# Fitting a Minibinder to a YbaK-Associated Domain

How can a helical binder cover a surface where greasy side chains lie among charges and exposed backbone? Burying nonpolar atoms is generally favorable, but polar groups stripped of water need new partners. That is the problem posed by this site on a YbaK/aminoacyl-tRNA synthetase-associated domain-containing protein from a Candidatus Uhrbacteria bacterium.

Target sequence: MPSVPVFDRIKDLLNTVGVQYDLKEHAPVFTSQAAADARGAKLEQGAKSLVLHVDKERYILAVISATKQADFHKLRDHLGVRKVRLATPEEVLKVTGCTIGSVPPFGNLLNLPTYVDPSLAMNEIIAFNPGSHTHSILMTYEDYADLVGPEVVAFAK

Starting binder, 86 residues: DLEDILEEVEEQFKKFLKQMKKVFKELAKKAGIKDKKGRKEFKKEVMKQAKKSFKEYWQEQGFFSDEEDLDEMDKALKKILEEENQ

The two are predicted to dock like this:
Amino acid sequence: MPSVPVFDRIKDLLNTVGVQYDLKEHAPVFTSQAAADARGAKLEQGAKSLVLHVDKERYILAVISATKQADFHKLRDHLGVRKVRLATPEEVLKVTGCTIGSVPPFGNLLNLPTYVDPSLAMNEIIAFNPGSHTHSILMTYEDYADLVGPEVVAFAK
Amino acid sequence: DLEDILEEVEEQFKKFLKQMKKVFKELAKKAGIKDKKGRKEFKKEVMKQAKKSFKEYWQEQGFFSDEEDLDEMDKALKKILEEENQ
């Protein structure tokens, strides 16, 4: 069955738990820098959500500050798997219902094991696209981590 | 081999553009852009940004770090965009 868009599910979750967040609407953004500009936020606060293919048919969500690049070898070694690669844009859409650039860091809602790099975790406030190219959510990292339960792993280059 | 990687990139980009056409239609509808000229200009901007996002995506995988290789990819993607805008 078609699912409720992840954007609506995020809002429902945040509102149900009573988490404070800022919801911004802006011109369409597709890259991390454009998103930071539209939000009036620092690039480092931006959560870059990478859908990764792990071995044959498994996917994970790796979340890192928009100022960093992921080292897939660190993730491969941590996970004890043979290969880690970025999912193709087609795979991202199929797995998440989102196009690249709009994937939220909410692996719990996407049914993806979620790993967060310290580069994002160091921020008091984080910002992300919640499954929409015209919206951003800003919230505390602490509240995000409590809701999503990511594993913190150092995988930045 | 770079030429094999470029062929895969081009194939994936064509599929990605199909996704972005649906996104563009949704965005244009939300923005209330109904005239043909305005929609053409808005589509051009959305697709330009999509190309940039796609390039950054492939660079994240560690490909196209050499400036010449990146330029070659950019030219190939530009050509595909021009064909799709017809």

All structures and binding outcomes here come from a model, and none is measured. Two binder helices face the site. Each design mutates the running best, initially the starting binder, and is compared with it.

## 1. E10R/E60Q

Q: Binder Glu10 has no steady contact. Glu60 salt-bridges to target Lys48, touches Leu50, Gln69 and Leu86, and hydrogen-bonds to Ala70's backbone. What does E10R/E60Q do?

A: It brings a predicted gain and becomes the running best. Arg10 stays off the target, while Gln60 hydrogen-bonds to Gln69 and touches Leu86. The salt bridge appears dispensable, though neither mutation can be credited alone.

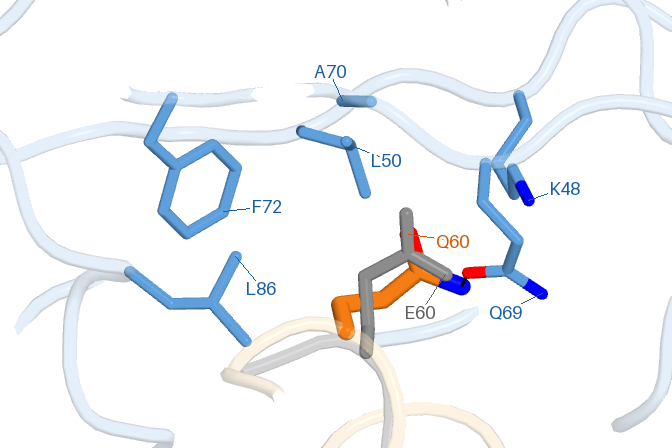
E60Q near target Lys48, Gln69 and Leu86, with the old side chain gray, the new one orange and target residues blue. Each close-up shows one of several predicted models, with close polar atoms joined by dashes; the text counts only contacts that most of the models share.

## 2. Q19R/L27K/S53P

Q: Binder Gln19 hydrogen-bonds to target Pro89's backbone and touches Leu93. Leu27 rests on target Pro28, and Ser53 meets Phe30's side chain and backbone. How does Q19R/L27K/S53P fare?

A: The calculation strongly disfavors it and finds no reliable binding arrangement. Proline may disrupt the second helix, or the new charges may suit their nonpolar neighbors poorly.

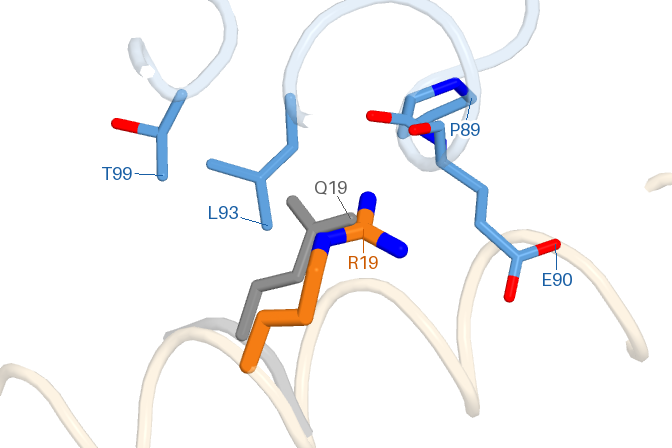
Q19R, laid onto the earlier design's pose, near target Pro89, Glu90 and Leu93.

## 3. V23Y/Q60Y

Q: Binder Val23 grazes target Phe30, Thr99 and His133, while Gln60 meets Gln69 and Leu86. What follows from V23Y/Q60Y?

A: A large predicted loss follows, and the binder's placement becomes uncertain. Either aromatic ring could be too bulky for its space.

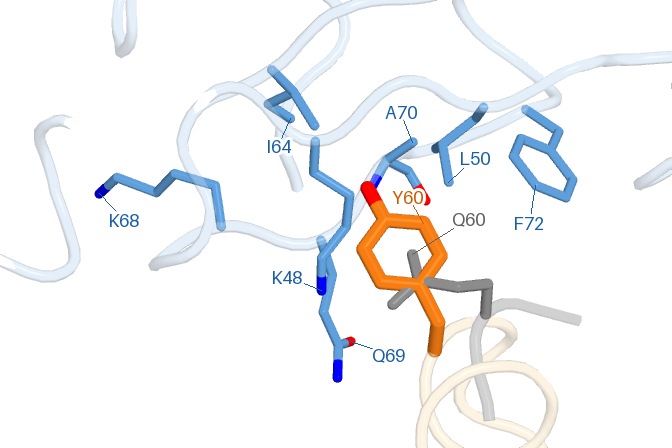
Q60Y near target Lys48, Leu50 and Gln69.

## 4. K30E

Q: Binder Lys30 only brushes target Thr134 and His135. How does the charge reversal K30E compare?

A: It is far inferior by the score, although Glu30 hydrogen-bonds to Thr134. That contact does not explain the loss; repulsion from target Glu25, also at this site, might.

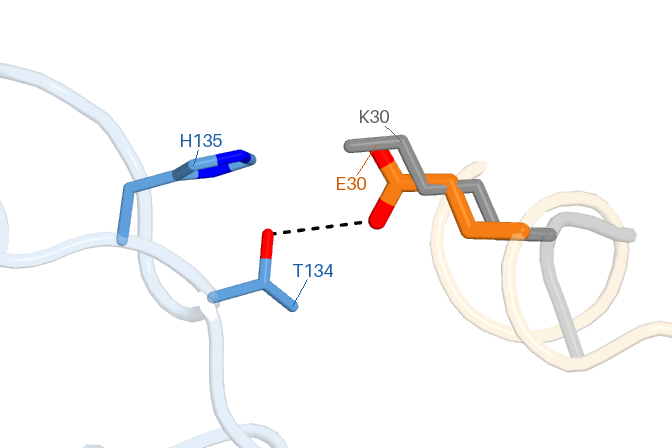
K30E beside target Thr134 and His135.

## 5. Q49G/Q60E

Q: Binder Gln49 lies against target Phe30, and Gln60 contacts Gln69 and Leu86. Where does Q49G/Q60E land?

A: It is about level by the score, so the running best stands. Gly49 scarcely reaches Phe30, while Glu60 recovers the Lys48 salt bridge and Ala70 backbone bond. Binder Met20 and Phe42 gain contacts with target Thr99 and Pro28, respectively. Both mutations may be tolerated, or their effects may cancel.

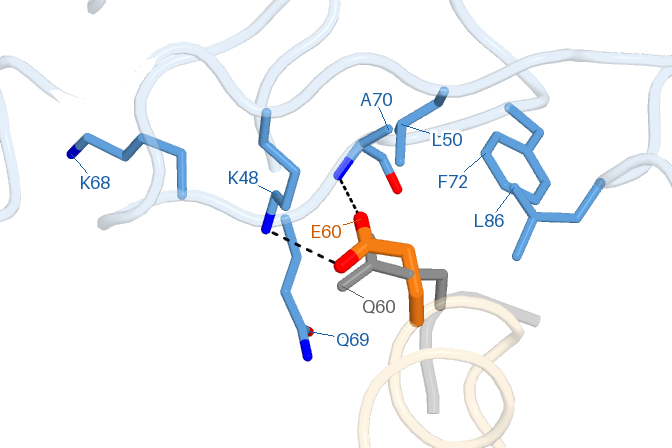
Q60E near target Lys48, Leu50, Ala70 and Leu86.

## 6. Q19Y/Y57A

Q: Binder Gln19 meets target Pro89 and Leu93. Tyr57 nestles among target Leu86, Ala87, Pro89 and Ile100, hydrogen-bonding to Ala87's backbone. What is the effect of Q19Y/Y57A?

A: The predicted loss is large, with no dependable model of the complex. Alanine probably leaves Tyr57's niche empty, but Tyr19 may share the blame.

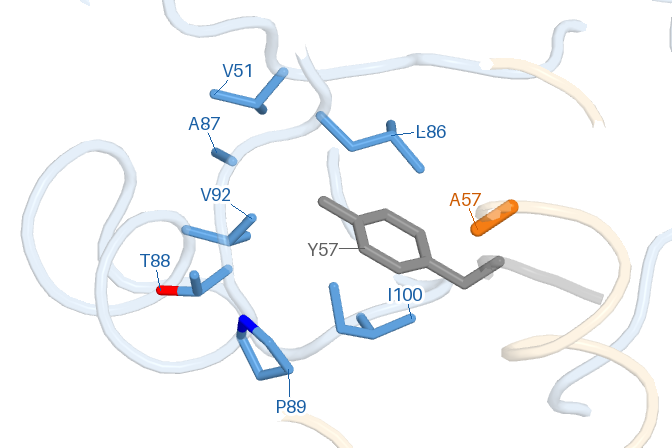
Y57A among target Leu86, Ala87, Pro89 and Ile100.

## 7. Q49R

Q: Binder Gln49 sits against target Phe30. What happens with Q49R?

A: The calculation heavily disfavors it and cannot place the binder confidently. Arginine can stack on aromatic rings, but its length or charge seems unsuitable here. Since design 5 tolerates glycine, losing glutamine is the less likely cause.

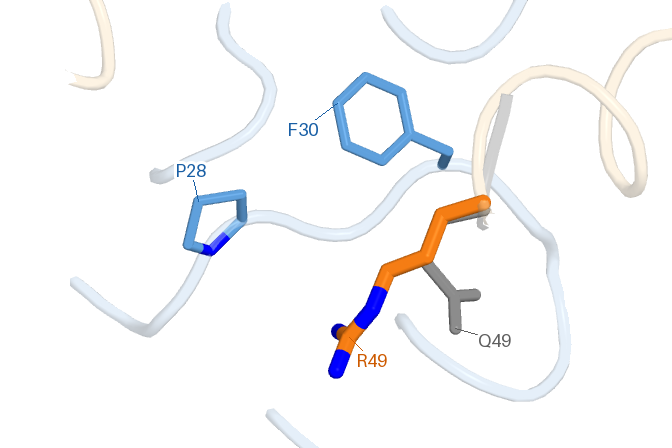
Q49R near target Pro28 and Phe30.

## 8. Q12F/E56D

Q: Binder Gln12 touches target Thr88, and Glu56 skims Thr31 and Ser32. How does Q12F/E56D perform?

A: By the score it is much inferior, and no convincing arrangement emerges. Phenylalanine might crowd Thr88, or aspartate, shorter and less suited to helices, might be responsible.

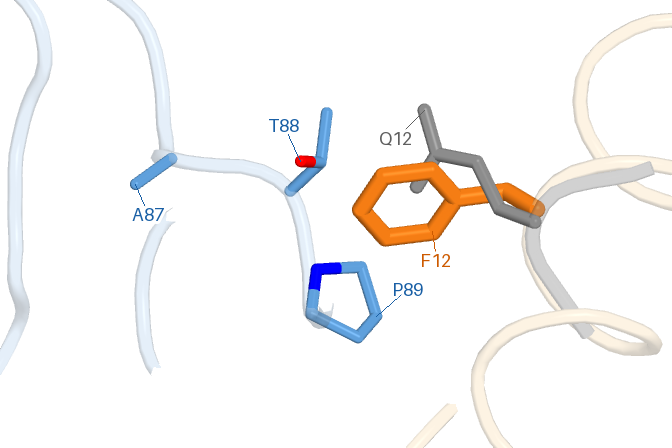
Q12F near target Ala87, Thr88 and Pro89.

## 9. F42W/K52N/S53G

Q: In the running best, binder Phe42 has no lasting contact and Lys52 grazes target Thr31. Ser53 touches target Phe30 and hydrogen-bonds to its backbone. What comes of F42W/K52N/S53G?

A: This design is superior by the score and becomes the running best. Trp42 stays off the target, and Asn52 and Gly53 touch it only lightly. Binder Ala50 now meets target Phe30, Met20 reaches Thr99, and Lys30 reaches Glu25, while Tyr57 loses its packing against Ala87. Glycine may let the helix settle closer, though its contribution is not isolated.

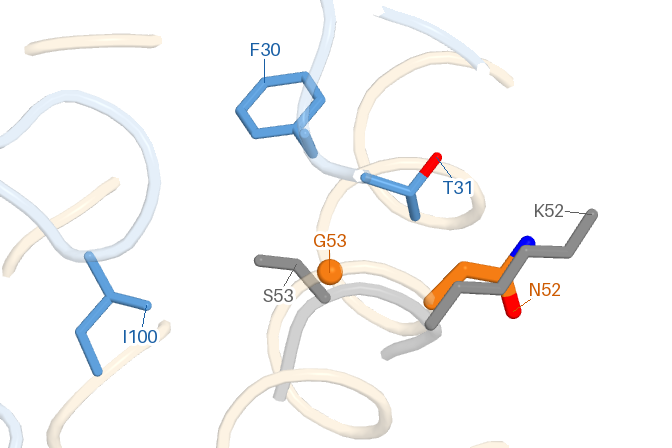
S53G and K52N near target Phe30 and Thr31.

## 10. A50L

Q: Binder Ala50 contacts target Phe30. What does the larger side chain of A50L bring?

A: It brings a predicted loss. Leu50 still touches Phe30, but binder Lys30 loses its packing against target Glu25. The extra bulk may nudge the binder out of position.

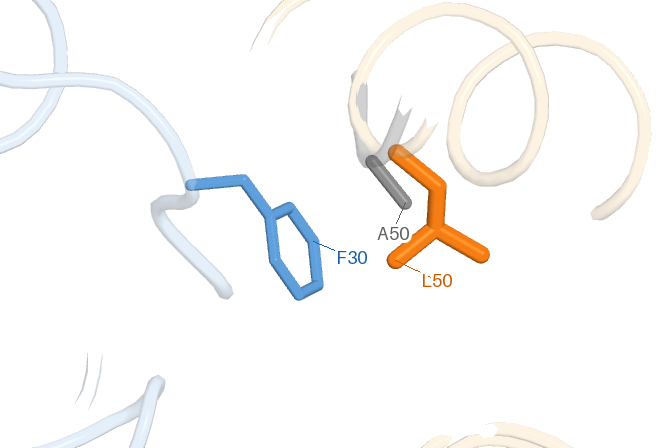
A50L beside target Phe30.

## 11. Q19Y/Y57V/Q61D

Q: Binder Gln19 meets target Pro89 and Leu93, Tyr57 meets Leu86 and Ile100, and Gln61 meets Leu86. They hydrogen-bond to the backbones of Pro89, Ala87 and Leu86, respectively. How does Q19Y/Y57V/Q61D compare?

A: It is strongly disfavored by the calculation. Tyr19 touches Glu90 and Leu93, Val57 keeps Leu86 and Ile100, and Asp61 hardly reaches Leu86. Those backbone bonds all vanish, plausibly costing more than a new one from binder Gln60 to target Ala70 returns.

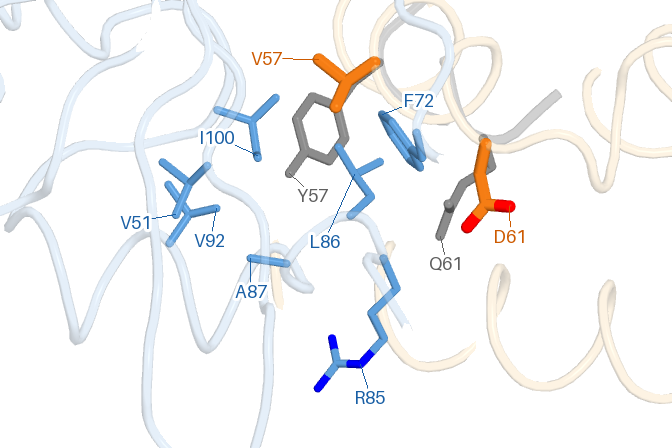
Y57V and Q61D near target Leu86, Ala87 and Ile100.

## 12. L27R/A50T/E56R

Q: Binder Leu27 rests on target Pro28, and Ala50 on Phe30. Glu56 now touches target Thr31 and hydrogen-bonds to Ser32's side chain and backbone. What does L27R/A50T/E56R yield?

A: It yields a large predicted loss and an unresolved binding position. Arginine cannot accept hydrogen bonds as Glu56 does, although charge at 27 or branching at 50 could also matter.

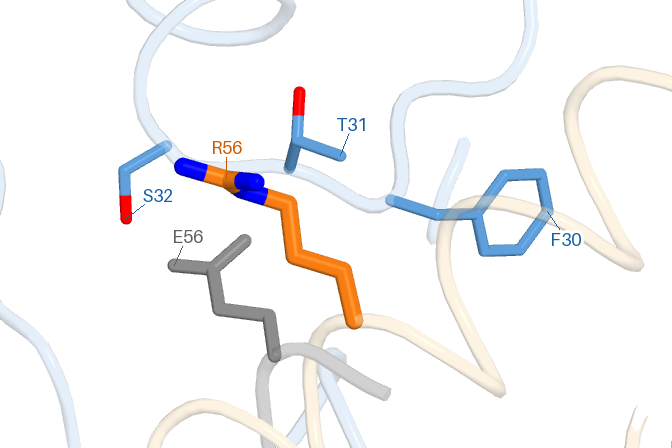
E56R near target Phe30, Thr31 and Ser32.

## 13. M20Y

Q: Binder Met20 touches target Phe30 and Thr99. How does M20Y fare?

A: The score rates it inferior. Tyr20 keeps Thr99 and hydrogen-bonds to Ile100's backbone, but leaves Phe30, and binder Gln19 loses its bond to target Pro89. Flexible methionine probably fits this space better than a rigid ring.

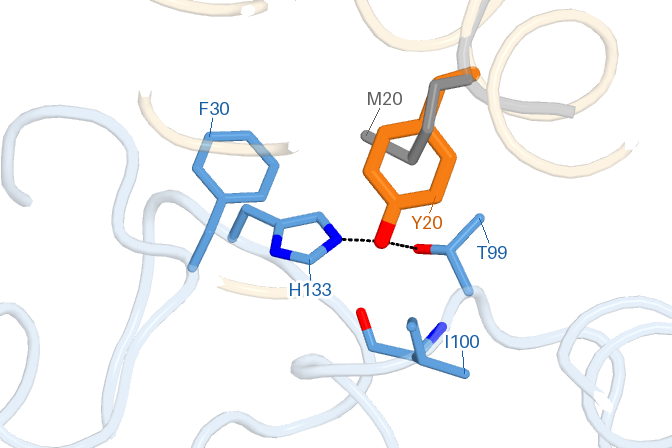
M20Y among target Phe30, Thr99 and Ile100.

## 14. Q12L

Q: Binder Gln12 lies against target Thr88 and Pro89. What difference does Q12L make?

A: The calculation is essentially indifferent, and the running best stays. Leu12 keeps both contacts, while others shift elsewhere; binder Trp58, for example, gains packing against target Leu86 as Gln61 loses it. Position 12 apparently does not need an amide.

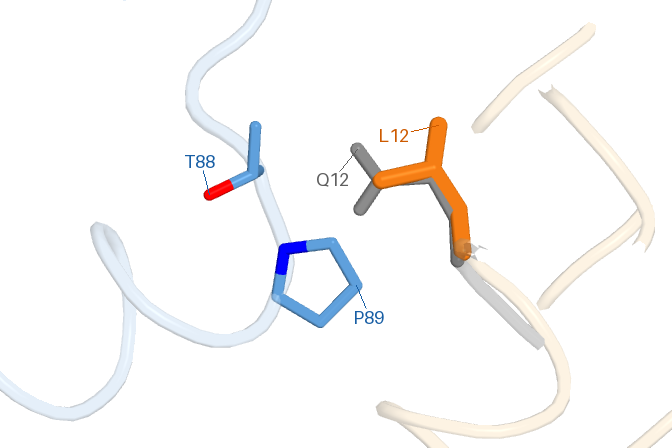
Q12L beside target Thr88 and Pro89.

## 15. Q19Y/F54M/Y57W

Q: Binder Gln19 contacts target Pro89 and Leu93, Phe54 touches Pro89, and Tyr57 meets Leu86, Ile100 and Ala87's backbone. What is the result of Q19Y/F54M/Y57W?

A: The result is a large predicted loss. Met54 keeps Pro89, and Trp57 retains the backbone bond while touching more of the target. However, Tyr19 trades Pro89 for Thr99, binder Phe16 also loses Pro89, and Lys30's salt bridge to target Glu25 breaks. Bulky rings may displace the first helix. Every mutation at 57 comes with Q19Y, so their effects remain entangled.

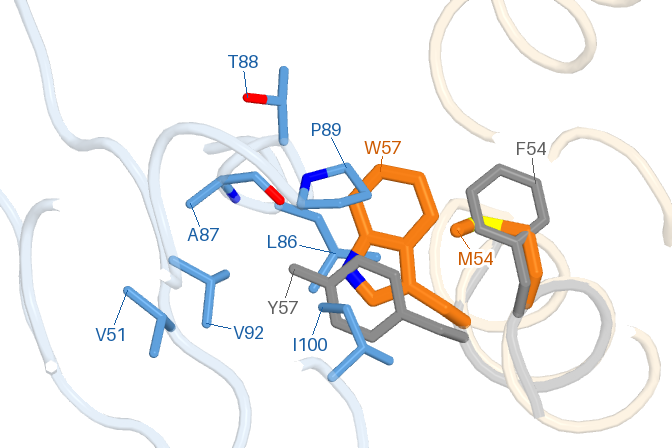
Y57W and F54M near target Leu86, Ala87, Pro89 and Ile100.

## 16. Q19I

Q: Binder Gln19 touches target Pro89 and Leu93 and hydrogen-bonds to Pro89's backbone. What does Q19I do?

A: The calculation favors it, making it the running best. Ile19 gives up the hydrogen bond and lies against Pro89, Glu90 and Leu93, while binder Lys30 loses its packing against target Glu25. A compact nonpolar side chain seems to suit this patch, whereas arginine and tyrosine may be too large.

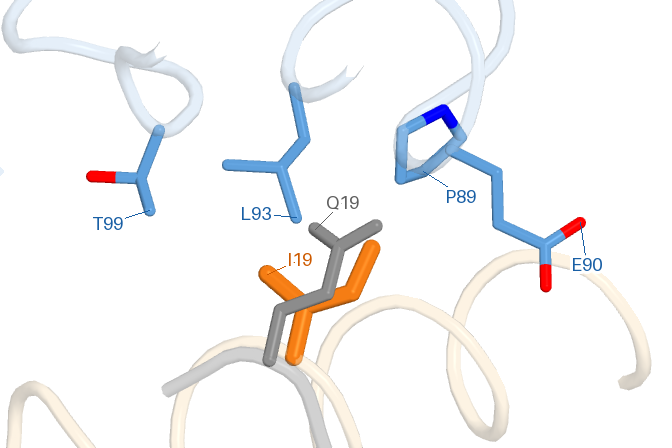
Q19I against target Pro89, Glu90 and Leu93.

## 17. F16H

Q: Binder Phe16 contacts target Pro89 and Ile100. How does F16H compare?

A: There is no clear predicted change, and the running best is retained. His16 preserves both contacts, and binder Met20 gains one with target His133. A flat ring may be enough here, even a more polar one.

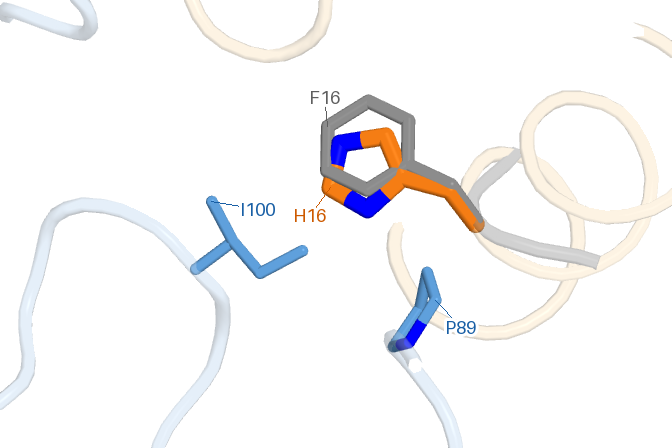
F16H beside target Pro89 and Ile100.

## What the target wants from a binder

The overall best is design 16, which carries E10R/Q19I/F42W/K52N/S53G/E60Q. It is far superior to the start by the score, with a confidently predicted interface.

Final sequence: DLEDILEEVREQFKKFLKIMKKVFKELAKKAGIKDKKGRKEWKKEVMKQAKNGFKEYWQQQGFFSDEEDLDEMDKALKKILEEENQ

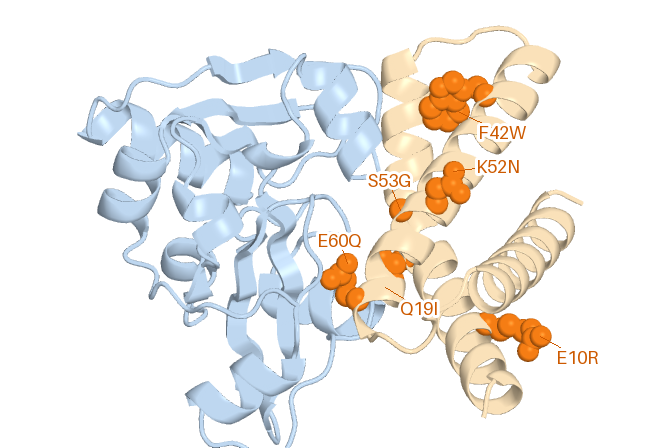
The final complex, with the target pale blue, the binder pale orange and side chains that differ from the start as orange spheres.

On the first helix, the predictions favor compact, nonpolar Ile19 against target Pro89 and Leu93, and flexible Met20 against Phe30 and Thr99. Binder position 16 accepts a phenylalanine or histidine ring, and position 12 accepts glutamine or leucine. Binder Leu27 covers target Pro28, while Lys15 and Lys30 pair with target Glu90 and Glu25, respectively.

On the second helix, the predictions favor small side chains facing target Phe30: Ala50 and, less certainly, Gly53, alongside Val46 and Gln49. Binder Tyr57 covers target Leu86 and Ile100. Binder Glu56, Tyr57, Gln60 and Gln61 hydrogen-bond to the target backbone at Ser32, Ala87, Ala70 and Leu86, respectively. These polar groups look worth keeping, though none is tested alone and glutamate may also serve at 60.

The calculation disfavors glutamate at binder position 30, arginine at 49, leucine at 50 and tyrosine at 20. Designs with proline at 53, a basic residue at 27 or tyrosine at 19 also show large predicted losses, but always alongside other mutations. Overall, the predictions favor a close fit over added bulk, and a new hydrogen bond is no guarantee of a gain.